Interviewer: The target is the ParB/Sulfiredoxin domain-containing protein from Actinomycetes.

Target sequence: MSADASAPDVSFEELVARMPPSVREVFPPDRWKIGKLWALELRTEPVEVADLVWMFDLPLWQLNGEPFRVTPRQVTETPMNFRDHYQRVMDADLDFPIHLVAYRGRLVVLDGVHRLLKAHFLRRRWIEGKIATAAQLQECVGP

Starting nanobody sequence: QVQLQESGGGLVQPGGSLRLSCAASGTISDDDPMGWYRQAPGKERELVASIIFLGLTDYAESVEGRFTISRDNVKNTLYLQMNSLKPEDTAMYYCRDFDTDSWGQGTQVTVSS

Structures and binding outcomes alike are computed here; none of them has been measured. The first variant is D58V, which replaces an acid in CDR2 of the binder with a valine. How does it fare?

Designer: Predicted binding is greatly reduced, so the starting design stays the best so far. Counting residues straight along the chain, the binder's D58 forms a salt bridge with the target's R31, lies against K33, and uses its side chain to hydrogen-bond the backbone of I34. The variant has no reliably predicted placement, so its new contacts can't be read. The likely reason is charge: valine can't pair with the basic residues on this edge of the target.

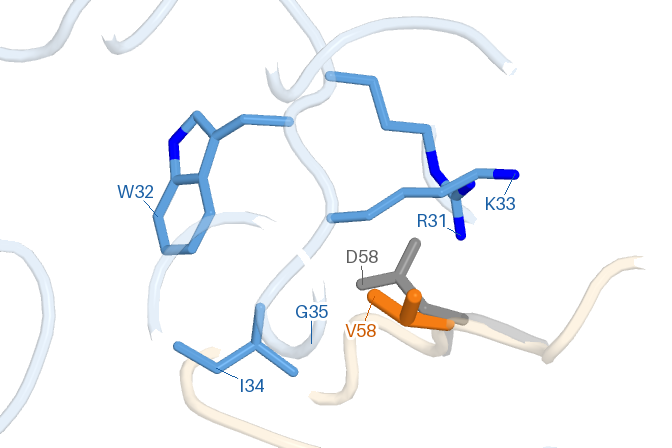
D58V, with the old side chain in gray, the new one in orange and the target's R31, W32, K33, I34 and G35 in blue, the variant being laid onto the earlier design's pose. Here and below, any dashes link polar atoms that lie close in one sampled model; the discussion ignores those that don't recur across predictions.

Interviewer: Next is T27P, in CDR1. A small polar residue becomes a proline. What happens?

Designer: The variant comes out ahead in the prediction and becomes the best design so far. T27 rests on the target's D84, in a helix. P27 keeps that contact and also reaches Q87, further along the same helix. The broader contact may be what helps, since proline's nonpolar ring can lie against the side chains there.

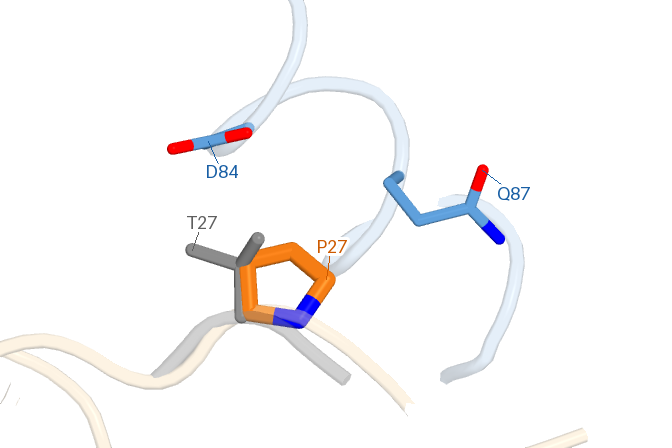
T27P beside the target's D84 and Q87.

Interviewer: With P27 carried forward, P27S puts a small hydroxyl side chain at the same place. Does the position tolerate it?

Designer: Not without a cost: predicted affinity is lower, and P27 stays. S27 still touches the target's D84 but no longer reaches Q87, the same limited contact that T27 had. Elsewhere, the binder's D58 gains a salt bridge with K33, while L56 loses its packing on R31. The plain inference is that both small hydroxyl residues cover less of this helix than proline does.

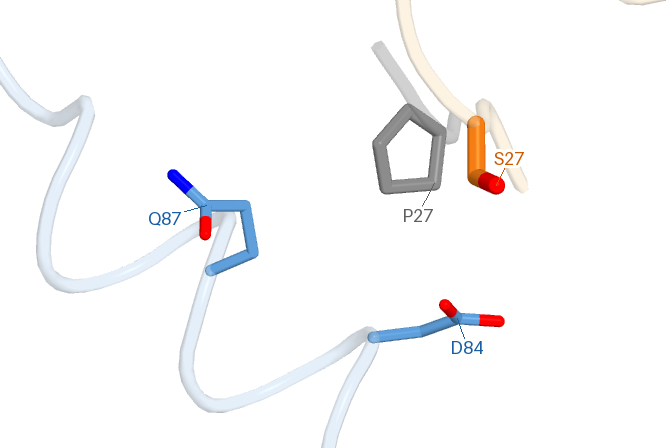
P27S beside the target's D84 and Q87.

Interviewer: Now CDR3. D99V swaps another acid for valine. What is the outcome?

Designer: The predicted effect is strongly negative, and the best design so far is unchanged. D99 sits among several target groups: it forms salt bridges with R88 and R115, hydrogen-bonds and packs on H114, and pairs backbone to backbone with D93. It also lies near the acid D111, an unfavorable neighbor. With V99, the model gives no dependable binding arrangement. Losing the negative charge beside two arginines is the probable cause.

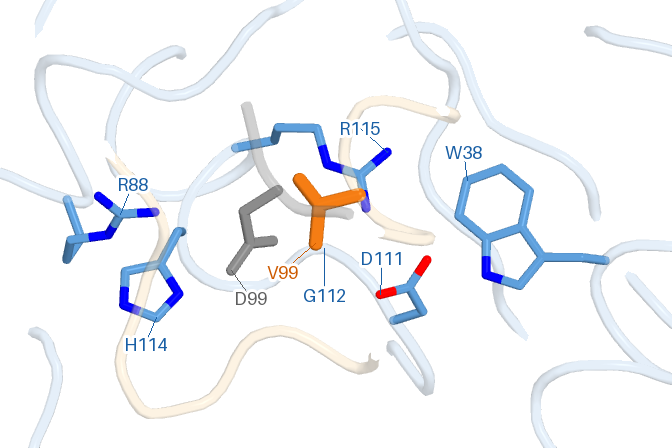
D99V with the target's W38, R88, D111, G112, H114 and R115.

Interviewer: D99R keeps a charge at that position but reverses its sign. It could, in principle, pair with D111. Does it?

Designer: The variant falls far behind in the prediction, so D99 is retained. Again no trustworthy pose emerges, and whether R99 meets the target's D111 can't be said. What is certain is that a positive side chain can't replace D99's salt bridges with R88 and R115. Like charges would probably repel there.

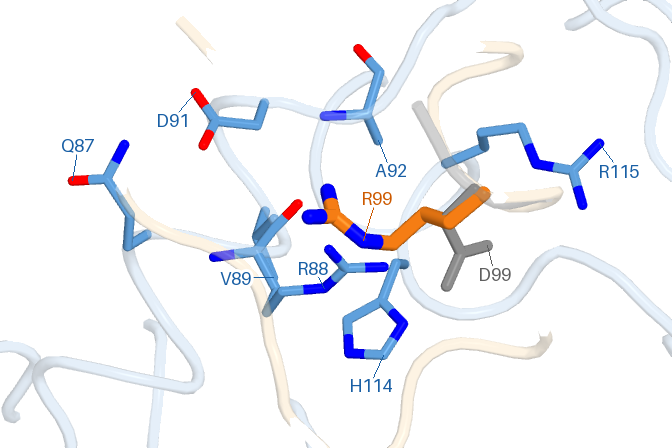
D99R with the target's Q87, R88, V89, D91, A92, H114 and R115, the variant being laid onto the earlier design's pose.

Interviewer: Back in CDR1, S29T adds one methyl group and keeps the hydroxyl. Is that enough to matter?

Designer: Predicted binding is essentially unchanged, and S29 remains in the best design so far. The serine only grazes the target's Q62, in a loop. T29 grazes Q62 too, along with D84 and H85. These extra touches are slight, which fits the flat result: the substitution is small and conserves the chemistry.

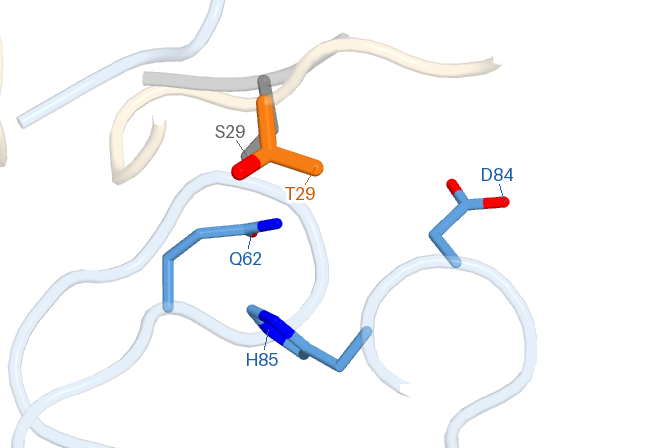
S29T with the target's Q62, D84 and H85.

Interviewer: P33G is also in CDR1, but it removes a proline ring altogether. What does the prediction say?

Designer: Predicted binding is improved, and G33 is carried forward. The contacts don't explain why. Neither P33 nor G33 has a lasting contact with the target, and the one recorded change is a loss: the binder's D99 no longer forms its salt bridge with R88, though it keeps the one with R115. Glycine is more flexible than proline, so the loop may settle more easily, but that is only a possibility.

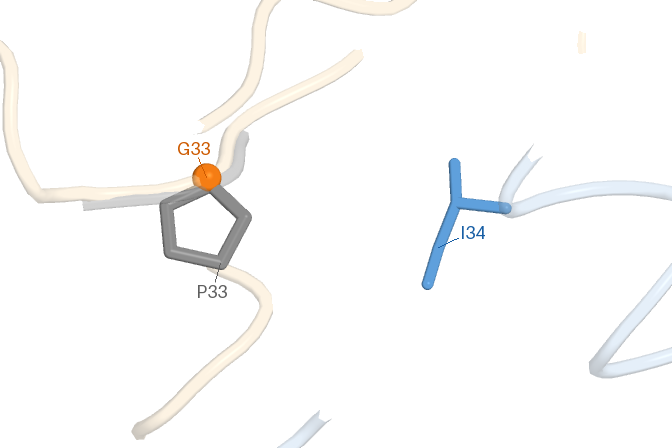
P33G, with the target's I34 drawn for reference.

Interviewer: Near the end of CDR3, D101E lengthens an acidic side chain while keeping its charge. How does that turn out?

Designer: Predicted affinity is lower, and D101 stays. The aspartate packs on the target's D93 despite the like charges. E101 leaves D93 and packs on F96 instead, while the binder's L56 gains a contact with L15. Those gains don't rescue the variant. The longer acid may simply fit this spot less well.

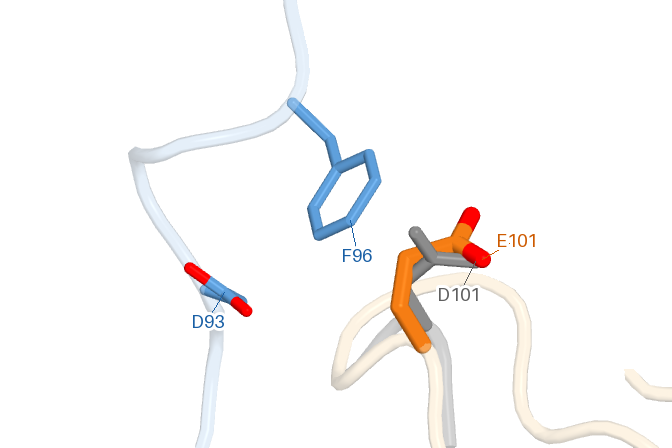
D101E with the target's D93 and F96.

Interviewer: F98G takes a large aromatic side chain out of CDR3. What becomes of the interface?

Designer: The variant comes out behind in the prediction, leaving F98 in place. F98 packs on the target's W38, an aromatic residue in a helix. G98 has no side chain to do that and makes only faint contact with W38, F96 and R115. Nearby, the binder's D32 gains a hydrogen bond to H114 but stops packing on R88, and F53 and L54 lose their contacts with W32 and L15. The lost aromatic surface against W38 is the likeliest reason.

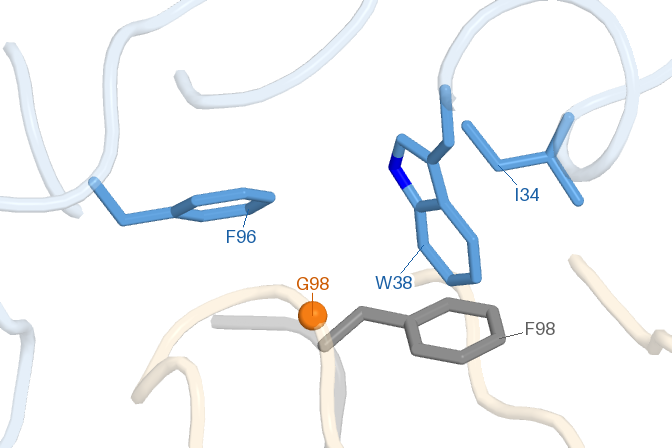
F98G with the target's I34, W38 and F96.

Interviewer: Position 99 comes up again with D99I, a larger nonpolar residue than valine. Can packing make up for the missing charge?

Designer: Apparently not: predicted binding is greatly reduced, and the best design so far stands. This time the contacts are readable. I99 packs on the target's R88, A92 and H114 and keeps the backbone pairing with D93. It loses the salt bridge with R115 and the hydrogen bond to H114. Valine, arginine and isoleucine all do badly here, and what they share is the loss of aspartate's negative charge.

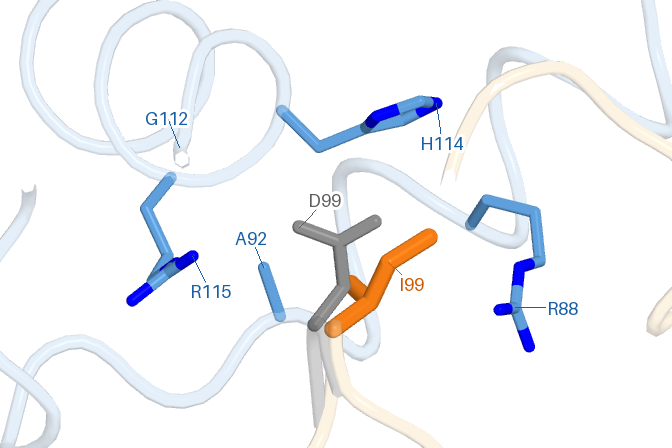
D99I with the target's R88, A92, G112, H114 and R115.

Interviewer: I51V trims one carbon from a CDR2 side chain. Does such a modest substitution register?

Designer: It does, and the predicted effect is negative, so I51 is kept. The interface contacts offer no explanation. Residue 51 has no steady contact with the target in either version, and the variant even gains some elsewhere: R19 with D4, L56 with L15, and S70 with S6. Perhaps the smaller valine supports the binder's own loop less well, though the contacts can't show that.

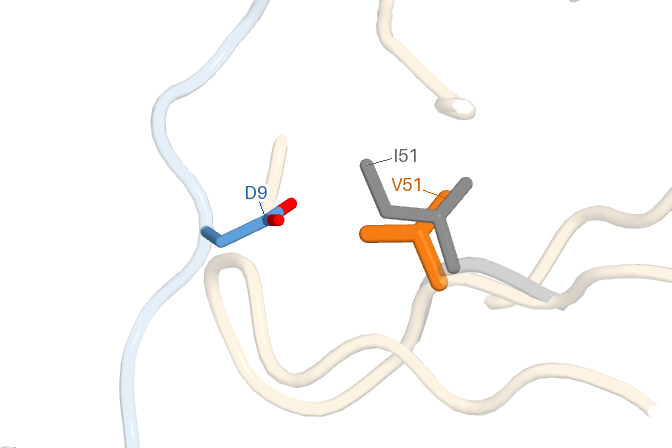
I51V, with the target's D9 drawn for reference.

Interviewer: G55I, also in CDR2, puts a bulky nonpolar side chain where there was none. The target has nonpolar residues nearby. Does it pay?

Designer: No, predicted affinity is far lower, and G55 remains. The glycine lies lightly against the target's D9 and V10. I55 packs on V10, L15 and R18, but the whole binder shifts on the target. In the process D31 loses its packing on Q62, and D32 loses its packing on R88 and ends up near the acid D111. The added bulk probably doesn't fit without that shift.

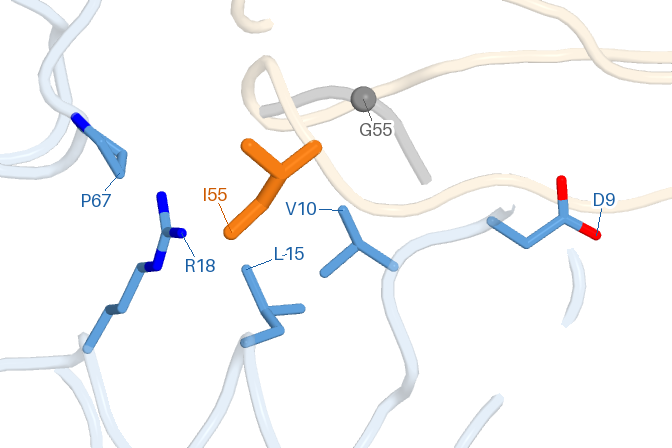
G55I with the target's D9, V10, L15, R18 and P67.

Interviewer: L56F, next door, exchanges one nonpolar side chain for a larger aromatic one. What is the verdict?

Designer: The variant lands far behind in the prediction, and L56 is retained. The contacts alone don't account for so large a drop. L56 packs on the target's F12 and R31; F56 keeps F12 and trades R31 for L15. There are even gains elsewhere, with D32 reaching H114 and I52 reaching W32. The phenyl ring may be too big for this spot, but that is a tentative reading.

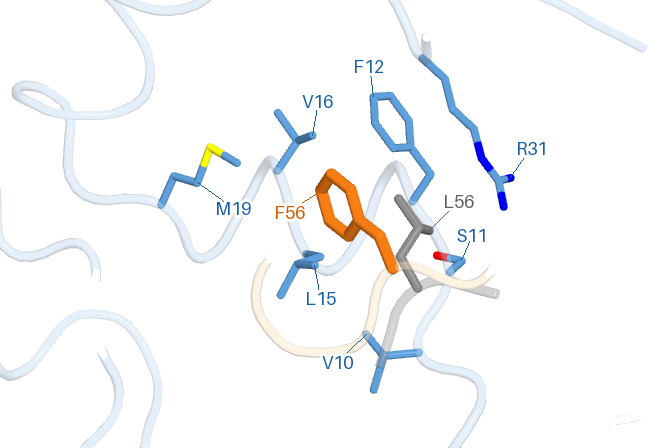
L56F with the target's V10, S11, F12, L15, V16, M19 and R31.

Interviewer: G55S revisits the glycine with a much smaller, polar side chain. Is it better accommodated?

Designer: Predicted binding is again greatly reduced, so the glycine stays. S55 gains a hydrogen bond from its side chain to the backbone of the target's P8 and packs on D9. Meanwhile D32 no longer packs on R88, F53 leaves W32, and L54 trades L15 for G65. Since serine and isoleucine both fail badly in the prediction, the simplest inference is that there is little room for any side chain here.

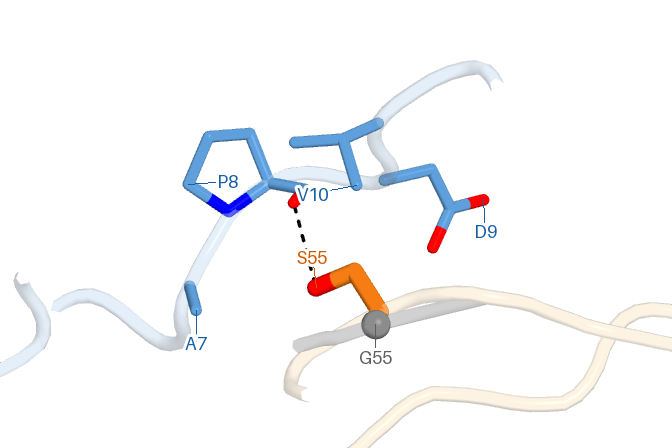
G55S with the target's A7, P8, D9 and V10.

Interviewer: D32T, in CDR1, gives up an acid for a neutral residue that can still hydrogen-bond. How does it do?

Designer: The predicted effect is strongly negative, and D32 is kept. D32 packs on the target's R88 and forms a salt bridge with it. T32 hydrogen-bonds to D111 and R115 and packs on W38, but the binder's pose shifts and D31 loses its hold on Q62. The new hydrogen bonds evidently don't compensate in the prediction, probably because the charge pairing with R88 is gone.

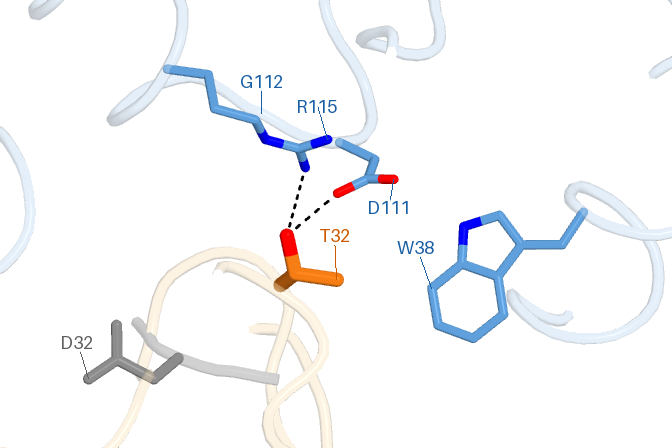
D32T with the target's W38, D111, G112 and R115, the old binder being laid onto the new pose.

Interviewer: L54F is another leucine-to-phenylalanine substitution in CDR2, two residues before L56. Does it follow the same pattern?

Designer: It goes the other way: predicted affinity is higher, and F54 joins the best design so far. L54 packs on the target's L15, P67 and F68. F54 keeps L15 and P67 and exchanges F68 for Q62, while the neighboring L56 moves from R31 to L15. A larger aromatic side chain plausibly covers more of this mainly nonpolar patch.

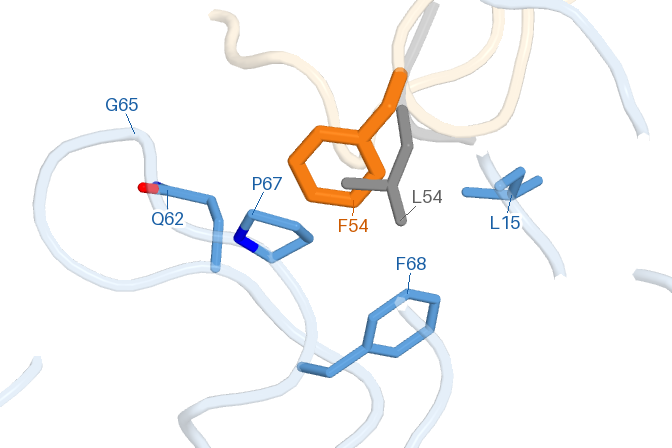
L54F with the target's L15, Q62, G65, P67 and F68.

Interviewer: D101S returns to the end of CDR3 and removes the negative charge that sits near the target's D93. Does that relief show?

Designer: Predicted binding is about the same, so D101 stays. S101 still packs on D93 and now hydrogen-bonds to it, in place of two like charges sitting close together. That looks favorable on paper, yet it brings no predicted gain. The repulsion may therefore cost little in this setting.

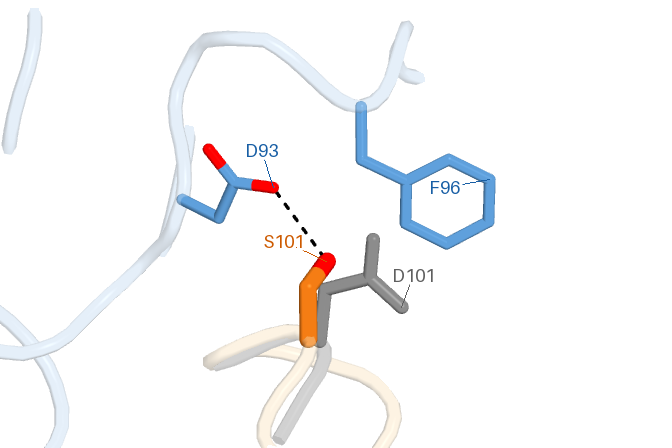
D101S with the target's D93 and F96.

Interviewer: Which design stands at the end, and how does it compare with the start?

Designer: The best design carries T27P, P33G and L54F, and its predicted affinity is far higher than that of the starting nanobody.

Final nanobody sequence: QVQLQESGGGLVQPGGSLRLSCAASGPISDDDGMGWYRQAPGKERELVASIIFFGLTDYAESVEGRFTISRDNVKNTLYLQMNSLKPEDTAMYYCRDFDTDSWGQGTQVTVSS

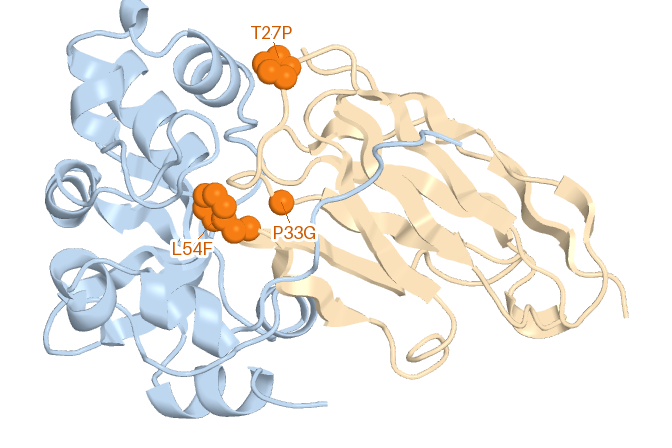
The whole final complex, with the target in pale blue, the binder in pale orange and the side chains that differ from the start as orange spheres.

Interviewer: What does this target want from a binder?

Designer: The predictions favor acids facing its basic residues. D99 belongs near R115 and H114, D32 against R88, and D58 beside R31 and K33. Every substitution tried at these three positions costs a great deal, including hydrogen-bonding threonine at 32 and packing isoleucine at 99.

They also favor nonpolar side chains of the right size. F98 should keep its aromatic ring against W38. Phenylalanine suits position 54, over L15 and P67, but position 56, near F12 and L15, does better with leucine. At position 27, proline beats both threonine and serine, apparently by covering D84 and Q87.

Glycine is favored at 55, beside D9 and V10, where both a small and a bulky side chain do badly. Glycine is also favored over proline at 33, and isoleucine over valine at 51, though target contacts explain neither. Position 29 accepts serine or threonine equally, and position 101 accepts aspartate or serine but not the longer glutamate.

So the things to avoid are losing the acids that face the arginines, adding a side chain at 55, and assuming that a bigger nonpolar residue or an extra contact always helps. Several variants here gain contacts and still fall behind in the prediction.